Reading a Binding Site Through Its Tryptophan

What should a small protein place against a tryptophan on its target's surface? The side chain is broad, flat and mostly nonpolar, yet it can also sit happily beside polar groups. The tryptophan in question belongs to a bacterial EndoU nuclease domain-containing protein from Lactobacillales, and the binder facing it is a minibinder of 69 residues.

Target sequence: MENIKVNKAARESSGFKRYVEKEKSILDSWNQNTSKSKMYNMDDIAKLQHTENFTEKSLIHIFEGDINRKGRAGGYHYDMIEGTSGSIIEGTKGPVLNDAGIYEAKVEVNGMPKKANVKKSTFFPDHMSPQEVVDAINEAYETREFDTNSRNKYEGISKNGMKITMYLDSDEKIISAFPNSK

Starting binder sequence: SSLSTDYFVNKEKIKNTASARIKAVEDAGGGKLTPEVKAKIAAIEEETDRKQDALDAKYKRDLEALLNQ

Folding the sequences together gives this model.
């Protein structure tokens, strides 16, 4: 197999320029500071519709984050609402993991440091509205399949092809949901 | 060949290795979450977190090098 030398002309090709533009968009989105004003506020959570498949606490868990009885932060899978108890820990936001714009980051709730490192949360893309997030979860709920290796874990797919992991209670209400890059 | 493809492949390898190691620890404990089993799982999770952070840092540096020299 012959080695192909990269030269100046190859670096100026349309294919290489497109590759560089794609990687630039990933770096730009990765460097985007979340300290800017977010698009939504807590009133937008209160206005959410089509929430009958969710427990009331699940909306808090997904959109605001919460602390379980062991003092561990959990949830917080959407970062475009101003004023939430949950926030991304500075410097821990990863790159987008797929074309939909899903990413991972570490979370804190009420600014309290986690006593044990909690695994990163996976986030719905920032371009989705809170209502679009609820709608996508409901679509995945309609296509849900039980994970036979779990107690209450389900996988579903939204109409736009987003894979969503859900945990349901014994009444089949959503207690947690987050996107899956797989 | 692409930086993003290499990143995703390596990220999946790190996650899959961690899952297999955690499963092995759980199986060796007979499905019981004793303090010893919990400590071994926590150690695997901490090691996995360090590997993921290092991979992210390398990818970010490689992106910056590609774009800014």
């Amino acid at each position: 197999m012959e080695n192909i030398k990269v030269n100046k002309a190859a670096r100026e090709s349309s294919g290489f320029k497109r590759y560089v533009e794609k990687e630039k968009s990933i770096l730009d989105s990765w460097n985007q500071n979340t300290s800017k004003s977010k698009m939504y506020n807590m009133d937008d959570i209160a206005k959410l519709q089509h929430t009958e498949n969710f427990t009331e606490k699940s909306l808090i868990h997904i959109f605001e984050g919460d602390i379980n009885r062991k003092g561990r932060a959990g949830g917080y899978h959407y970062d475009m609402i101003e004023g939430t108890s949950g926030s991304i820990i500075e410097g821990t936001k990863g790159p987008v993991l797929n074309d939909a714009g899903i990413y991972e980051a570490k979370v804190e709730v009420n600014g309290m440091p986690k006593k044990a490192n909690v695994k990163k949360s996976t986030f719905f893309p920032d371009h989705m509205s809170p209502q679009e997030v609820v709608d996508a979860i409901n679509e995945a709920y309609e296509t849900r399949e039980f994970d036979t290796n779990s107690r209450n874990k389900y996988e579903g797919i939204s109409k736009n092809g987003m894979k969503i992991t859900m945990y349901l209670d014994s009444d089949e209400k959503i207690i947690s949901a987050f996107p899956n890059s797989k | 060949s692409s930086l993003s493809t290499d990143y995703f492949v390596n990220k999946e390898k790190i996650k899959n290795t961690a899952s297999a190691r955690i499963k092995a620890v759980e199986d060796a404990g007979g499905g019981k979450l004793t303090p010893e089993v919990k400590a071994k799982i926590a150690a695997i999770e901490e090691e996995t977190d360090r590997k993921q952070d290092a991979l992210d840092a390398k990818y970010k540096r490689d992106l910056e090098a590609l774009l800014n020299q």

The tryptophan is the target's Trp30, on a helix that also presents Tyr19, Glu23 and Leu27. Beside it runs a loop with Pro95 and Leu97, and beyond that lies a charged region: Glu104 is negative, while Lys106, Lys115, Lys119 and Lys120 are positive. The binder meets all this with two helices. In the starting model, helix 2 sets Asp56, Tyr59, Lys60 and Leu63 against Trp30, while helix 1 places Tyr7 on Pro95 and Lys11 and Lys15 at Glu104. Nothing here is measured: a model generates the structures, and the effects on binding are predicted by scoring those modelled interfaces.

The starting design is the first baseline. What happens if the variant carries Lys15His + Asp56Tyr? On helix 1, the binder's Lys15 forms a salt bridge with the target's Glu104; on helix 2, Asp56 packs against Trp30. The variant far underperforms the baseline in silico, and the baseline stays. The model finds no placement it trusts, so there are no new contacts to read. One likely factor is that histidine, mostly neutral near physiological pH, is a weaker partner for Glu104 than lysine, but the tyrosine's share cannot be separated.

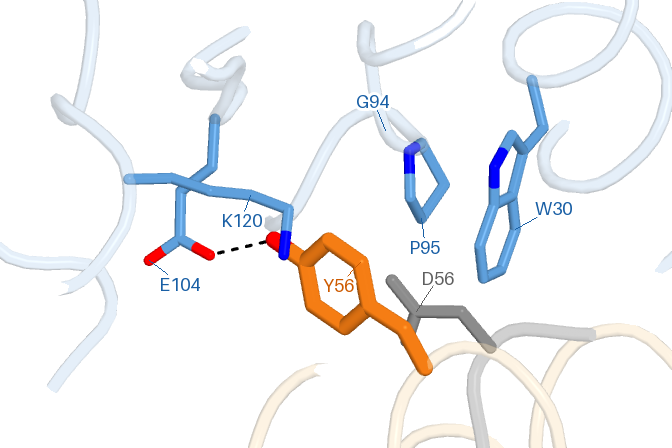
Close-up of the Asp56Tyr edit near the target's Trp30, Gly94, Pro95, Glu104 and Lys120, with the old side chain in gray, the new one in orange and the target's residues in blue. Dashes in these pictures mark polar contacts in a single prediction; only those that persist from model to model count as bonds in the text.

Suppose the same two positions are stripped down instead, with Lys15Gly + Asp56Gly. How much do the salt bridge to Glu104 and the packing on Trp30 matter when nothing replaces them? This variant underperforms in silico, and the baseline is unchanged. Gly15 has no steady contact with the target, and Gly56 only grazes Trp30, although the binder's Gln52 gains a hydrogen bond to Lys120. Glycine has no side chain with which to hold either neighbor, which probably accounts for at least part of the loss.

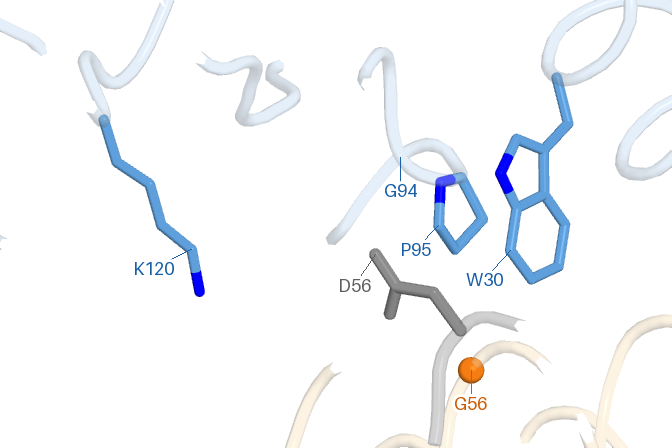
Close-up of the Asp56Gly edit near the target's Trp30, Gly94, Pro95 and Lys120.

Now consider three edits together: Ser4Asn + Glu12Gln + Leu63Glu. At the start of helix 1, Ser4 hydrogen-bonds to the target's Glu23 through both its backbone and its side chain. Glu12 makes only slight contact with Lys182. Leu63, on helix 2, packs on Glu23, Leu27 and Trp30. Can the site accept this set? In silico the variant falls far short of the baseline, which stays in place, and again no reliable placement emerges. Glu63 would bring a negative charge toward Glu23 and the nonpolar Leu27, a plausible source of trouble, though the three edits were never separated.

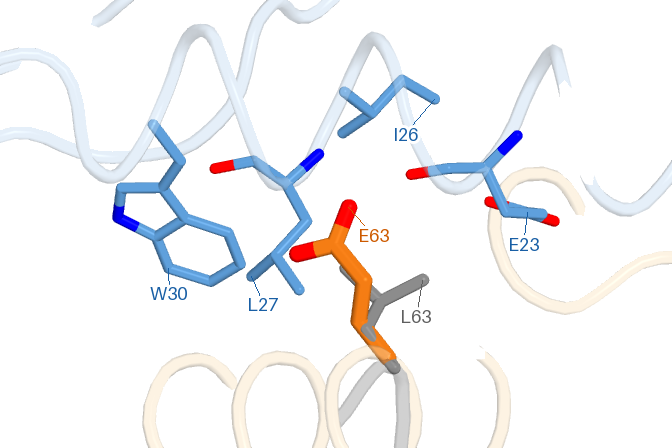
Close-up of the Leu63Glu edit, with the variant laid onto the earlier design's pose, near the target's Glu23, Ile26, Leu27 and Trp30.

What about adding acid at two other places on helix 2, with Gln52Glu + Leu66Asp? Gln52 scarcely reaches the target's Lys120, while Leu66 packs on Tyr19 and Glu23. This variant outperforms the baseline in silico, so both edits are carried forward. Glu52 now forms a salt bridge with Lys120, though it also sits near the like-charged Glu104. Asp66 hydrogen-bonds to Tyr19 and still packs on Glu23 despite their matching charges. Leu67 also comes to pack on Glu23, while Ser2, Leu3 and Ser4 lose contacts with Tyr19 or Glu23. The new salt bridge is a reasonable explanation for the gain, but the pair cannot be divided.

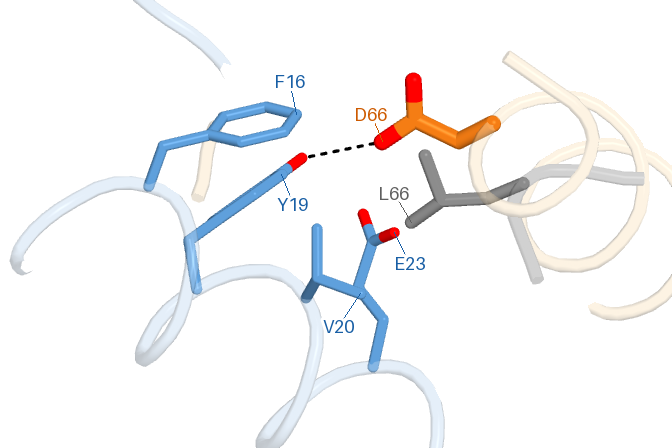
Close-up of the Leu66Asp edit near the target's Phe16, Tyr19, Val20 and Glu23.

With those edits in the baseline, return to the tryptophan: what would Lys15Arg + Asp53Asn + Asp56Gln do? Lys15 still bridges to Glu104, Asp53 lightly touches Lys120, and Asp56 packs on Trp30. The variant outperforms the baseline in silico and becomes the new one. Arg15 keeps the salt bridge to Glu104, although it lies close to the like-charged Lys120. Asn53 touches Lys106 and Lys120 only lightly. Gln56 packs on both Trp30 and Pro95, perhaps because its longer, uncharged side chain can cover more surface. Which of the three edits matters most remains open.

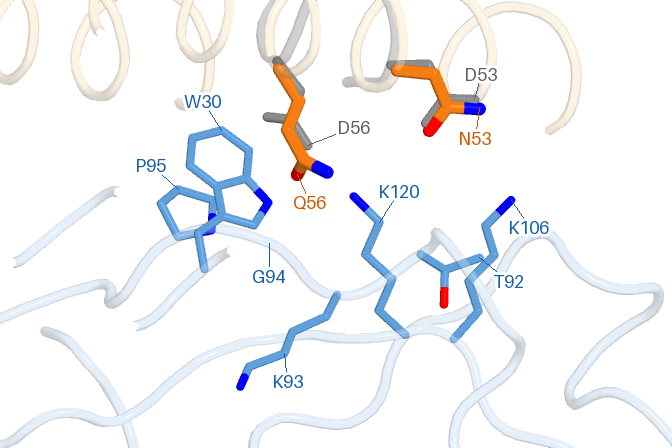
Close-up of the Asp56Gln and Asp53Asn edits near the target's Trp30, Thr92, Lys93, Gly94, Pro95, Lys106 and Lys120.

Would it matter if Gln56 went back to aspartate while its neighbor became aromatic, as in Asn53Tyr + Gln56Asp? The old Asn53 has its light contacts with Lys106 and Lys120, and Gln56 has its packing on Trp30 and Pro95. Here the variant performs on a par with the baseline in silico, and the baseline is kept. Tyr53 makes no steady contact, and Asp56 keeps Trp30 but gives up Pro95. Lys11 again sits near the like-charged Lys120. These contacts don't explain why the lost packing has so little predicted effect.

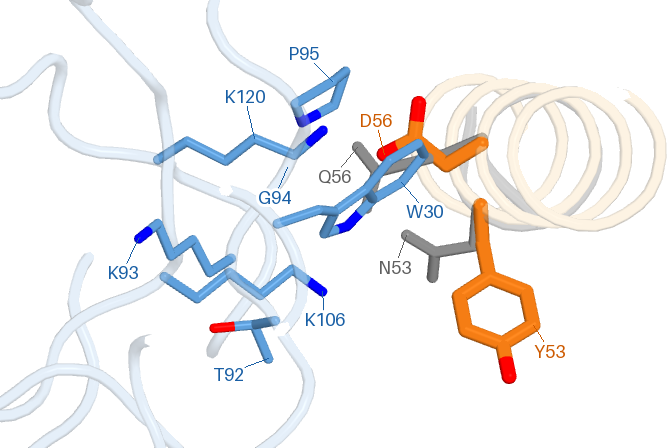
Close-up of the Gln56Asp and Asn53Tyr edits near the target's Trp30, Thr92, Lys93, Gly94, Pro95, Lys106 and Lys120.

Can a large aromatic side chain do the work of an acid near the target's lysines? The variant is Glu12Asp + Glu45Trp. Glu12 has no steady contact in this baseline, whereas Glu45, on helix 2, packs on Lys115 and forms a salt bridge with it. The result underperforms the baseline in silico, so neither edit is kept. Asp12 gains a salt bridge with Lys182, and Asp66 a hydrogen bond to Tyr19. Trp45, however, only brushes Ala116, Asn117 and Lys119, and Asp49 loses its packing on Val118. Tryptophan has no negative charge to offer Lys115, which may be the main cost.

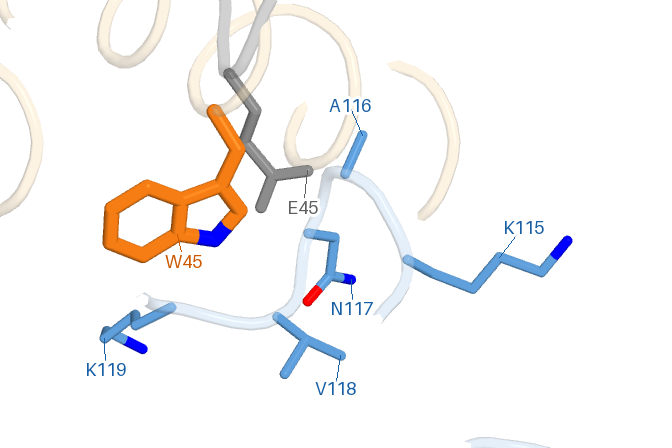
Close-up of the Glu45Trp edit near the target's Lys115, Ala116, Asn117, Val118 and Lys119.

What if a charge is reversed on helix 1 while leucine returns on helix 2, with Arg15Glu + Asp66Leu? Arg15 bridges to Glu104 and lies near Lys120; Asp66 packs on Glu23 in spite of the shared charge. In silico, this variant far underperforms the baseline, which remains. The whole pose shifts. Leu66 now packs on Phe16, Tyr19, Val20 and Glu23, Ser4 regains its backbone and side-chain hydrogen bonds to Glu23, and Phe8 packs on Pro95. Glu15 packs on Val118 and Lys120 and bridges to that lysine, but it also faces the like-charged Glu104. Meanwhile, Glu45 and Glu52 lose their salt bridges, and Asp49 its packing on Val118. The repulsion at Glu104 may contribute, and the extra contacts around Leu66 evidently don't compensate.

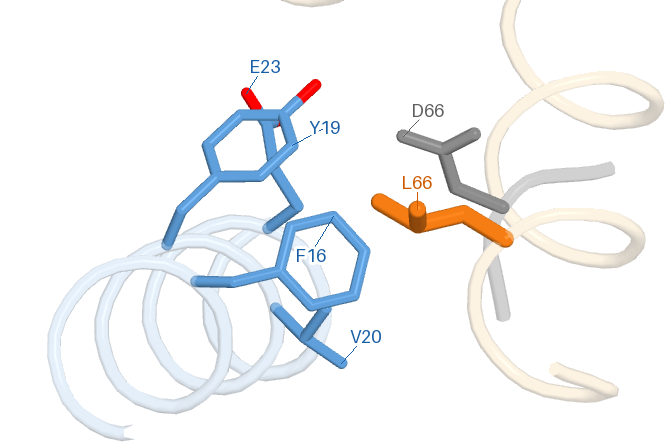
Close-up of the Asp66Leu edit near the target's Phe16, Tyr19, Val20 and Glu23.

How far does Glu104 depend on its positive partners? Take Lys11Leu + Arg15Glu + Lys23Asp. Both Lys11 and Arg15 form salt bridges with Glu104, while Lys23 has no steady contact with the target. The variant lands far below the baseline in silico, and the baseline holds. No dependable placement comes out of the model. A likely reason is that Glu104 loses both positive partners at once and faces a new negative charge at position 15, though the combination doesn't isolate any one edit.

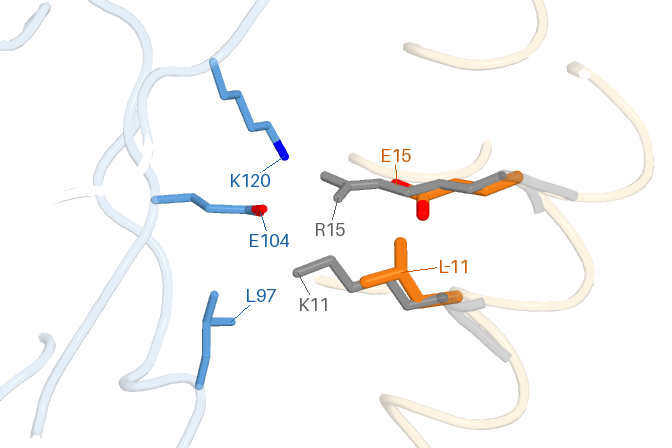
Close-up of the Arg15Glu and Lys11Leu edits, with the variant laid onto the earlier design's pose, near the target's Leu97, Glu104 and Lys120.

Next comes a test of two glutamates on helix 2: Glu45Asn + Glu64Tyr. Glu45 packs on Lys115 and bridges to it, while Glu64 packs on Leu27. Will a polar but neutral residue serve in the first place, and an aromatic one in the second? Again the variant far underperforms in silico and leaves the baseline as it was, with no trustworthy placement to examine. Asparagine can't supply the charge that Lys115 meets in the baseline, which could explain part of the drop; the role of Tyr64 is unknown.

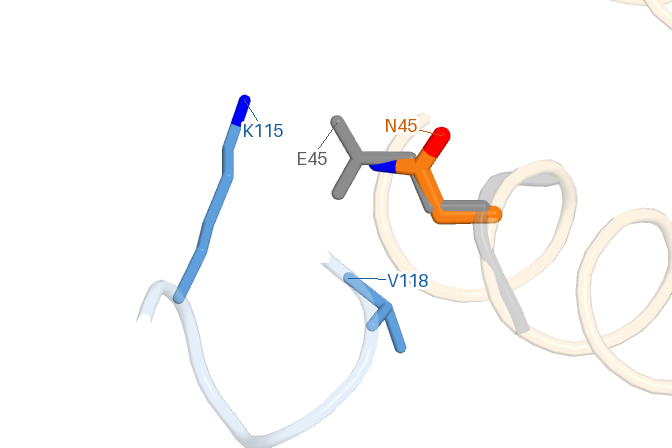
Close-up of the Glu45Asn edit, with the variant laid onto the earlier design's pose, near the target's Lys115 and Val118.

What does helix 1 gain or lose with two leucines, Phe8Leu + Lys11Leu? Phe8 packs on the target's Leu97, and Lys11 forms a salt bridge with Glu104. This variant outperforms the baseline in silico, and both edits carry forward. Leu8 still packs on Leu97, Leu11 touches that residue lightly, and Asp66 gains a hydrogen bond to Tyr19. Arg15 still bridges to Glu104, so giving up the charge at position 11 may cost little while leucine suits the nonpolar Leu97. The two edits are not separated.

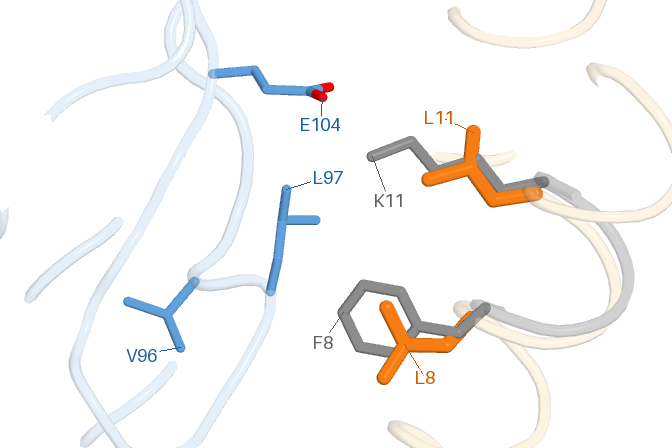
Close-up of the Phe8Leu and Lys11Leu edits near the target's Val96, Leu97 and Glu104.

Could tyrosine replace two acids at the lysine-rich edge, as in Glu45Tyr + Asp49Tyr? Glu45 bridges to Lys115 and Asp49 to Lys106. The predicted answer is a variant that far underperforms the baseline, which therefore stands. The model offers no firm pose. Losing two negative charges opposite two lysines is a sensible explanation, though it can't be checked against contacts.

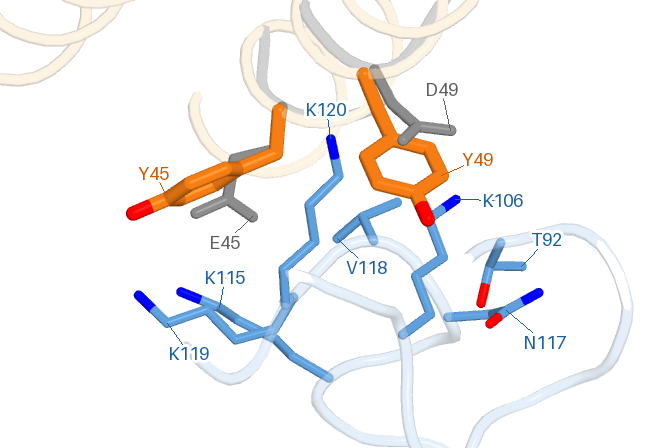
Close-up of the Asp49Tyr and Glu45Tyr edits, with the variant laid onto the earlier design's pose, near the target's Thr92, Lys106, Lys115, Asn117, Val118, Lys119 and Lys120.

Is it enough for positions 15 and 66 to be polar, without charge? Arg15Ser + Asp66Asn poses that question. Arg15 bridges to Glu104, and Asp66 hydrogen-bonds to Tyr19 while packing on the like-charged Glu23. The variant underperforms in silico, so the baseline is retained. Ser15 has no steady contact. Asn66 hydrogen-bonds to Glu23 but no longer to Tyr19. Serine is short and uncharged, so the missing bridge to Glu104 probably matters, while the effect of Asn66 is uncertain.

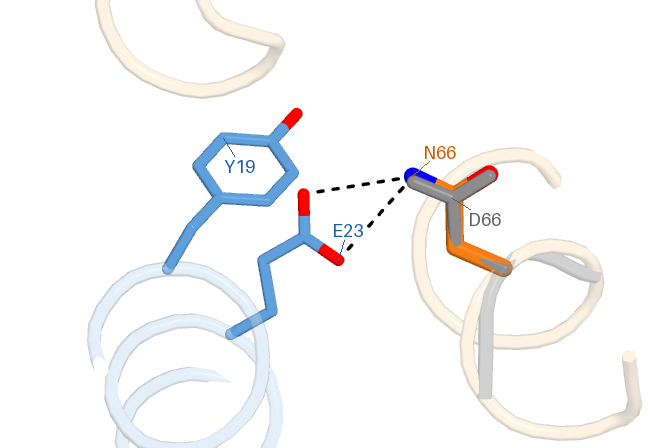
Close-up of the Asp66Asn edit near the target's Tyr19 and Glu23.

What follows from making three positions more nonpolar, with Tyr7Trp + Glu45Ile + Lys60Ile? Tyr7 packs on Pro95, Glu45 bridges to Lys115, and Lys60 packs on Trp30 while hydrogen-bonding to Asn31. In silico the variant trails the baseline by a wide margin, and none of its edits is adopted. There is no credible pose to inspect. Isoleucine can neither pair with Lys115 by charge nor hydrogen-bond to Asn31 through its side chain, a likely handicap that still leaves Trp7 unjudged.

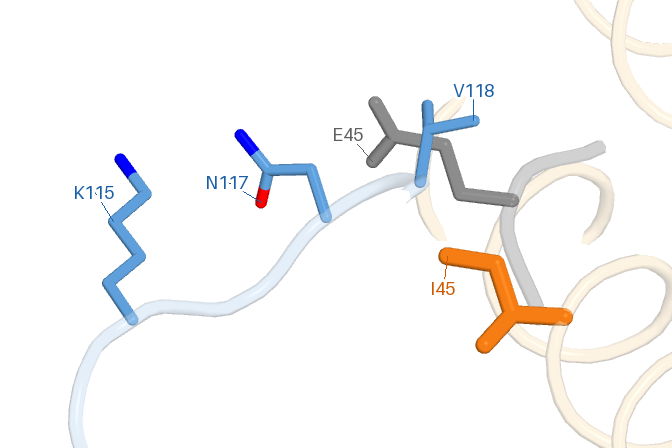
Close-up of the Glu45Ile edit near the target's Lys115, Asn117 and Val118.

Can new polar contacts at the edges pay for changes near the tryptophan? Consider Leu8Tyr + Lys60Ile + Leu67Arg. Leu8 packs on Leu97; Lys60 has its contacts with Trp30 and Asn31; Leu67 packs on Val20, Glu23, Lys24 and Leu27. The variant far underperforms the baseline in silico, and the baseline is kept. Tyr8 still packs on Leu97, and its side chain hydrogen-bonds to the backbone of Val96 and Leu97. Arg67 bridges to Asp28 but keeps only Leu27 from its former packing. Ile60 stays on Trp30 without the bond to Asn31. Ser2 gains Tyr19, Asp66 loses it, and both Tyr59 and Leu63 come away from Trp30. The lost nonpolar packing seems to outweigh the new polar contacts.

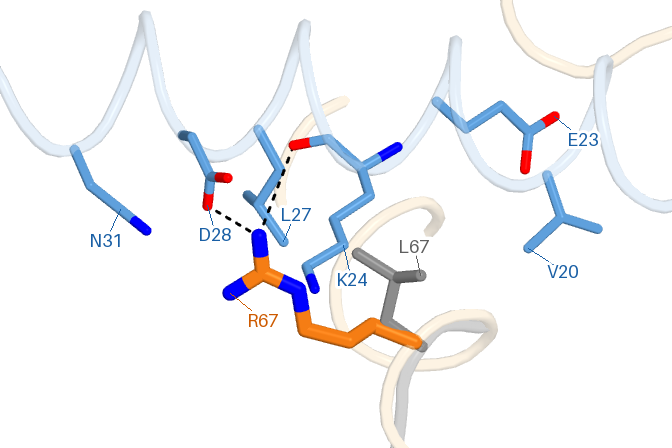
Close-up of the Leu67Arg edit near the target's Val20, Glu23, Lys24, Leu27, Asp28 and Asn31.

If isoleucine is a drastic change at position 60, is arginine a gentle one? The variant is Glu52Leu + Lys60Arg. Glu52 bridges to Lys120, and Lys60 packs on Trp30 and hydrogen-bonds to Asn31. It far underperforms in silico, leaving the baseline in place, and the model reaches no secure pose. Leucine removes the negative charge facing Lys120, a probable contributor. Since Arg60 keeps the positive charge, its part in the result is harder to guess.

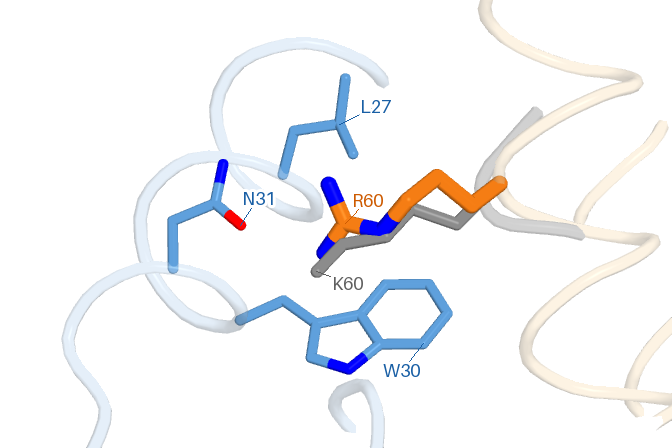
Close-up of the Lys60Arg edit, with the variant laid onto the earlier design's pose, near the target's Leu27, Trp30 and Asn31.

And what if both ends of the charged region are altered, by Arg15Glu + Glu45Gln? Arg15 bridges to Glu104, and Glu45 bridges to Lys115. This variant, too, far underperforms the baseline in silico, and the baseline doesn't change. No pose can be relied on. Glu15 would face the like-charged Glu104, and Gln45 has no charge for Lys115, so poorer charge matching is the likely reason.

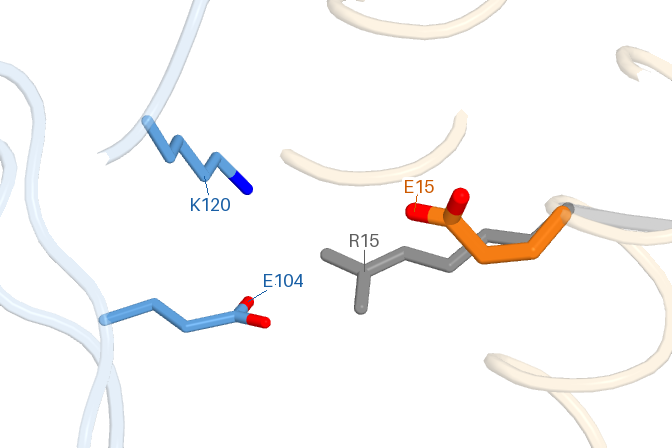
Close-up of the Arg15Glu edit, with the variant laid onto the earlier design's pose, near the target's Glu104 and Lys120.

That was the last variant. The overall best is the standing baseline, which carries Phe8Leu + Lys11Leu + Lys15Arg + Gln52Glu + Asp53Asn + Asp56Gln + Leu66Asp and far outperforms the starting design in silico.

Final binder sequence: SSLSTDYLVNLEKIRNTASARIKAVEDAGGGKLTPEVKAKIAAIEEETDRKENALQAKYKRDLEADLNQ

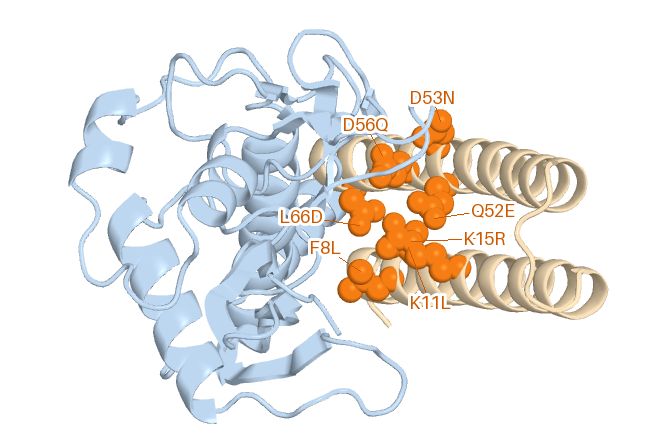
The whole final complex, with the target in pale blue, the binder in pale orange and the side chains that differ from the start shown as orange spheres.

What, then, does this target want from a binder? Around Trp30, the predictions favor a mixed surface: Gln56, Tyr59, Lys60 and Leu63 all pack there, and Lys60 also hydrogen-bonds to Asn31. Isoleucine and arginine at 60, and glutamate at 63, appear only in variants that do far worse. Position 56 is more forgiving, since aspartate does about as well as glutamine when paired with Tyr53. Nearby, Leu67 supplies nonpolar packing on Val20 and Leu27, while Tyr7 on Pro95 and Leu8 on Leu97 cover the loop.

Charge matters just as much. The predictions favor a positive side chain at 15, opposite Glu104: every variant with histidine, glycine, serine or glutamate there falls behind. They favor acids at 45, 49 and 52, opposite Lys115, Lys106 and Lys120, and every neutral replacement tried at those positions accompanies a loss. Position 11 can be leucine while Arg15 remains. At 66, aspartate is favored over leucine or asparagine, but less surely, because both alternatives came with changes at 15.

So the things to avoid are a negative charge facing Glu104, neutral residues facing the lysines, and the loss of packing around Trp30. One caution covers all of this: every variant combined at least two edits, so these are patterns across predictions, not the proven effect of any single residue.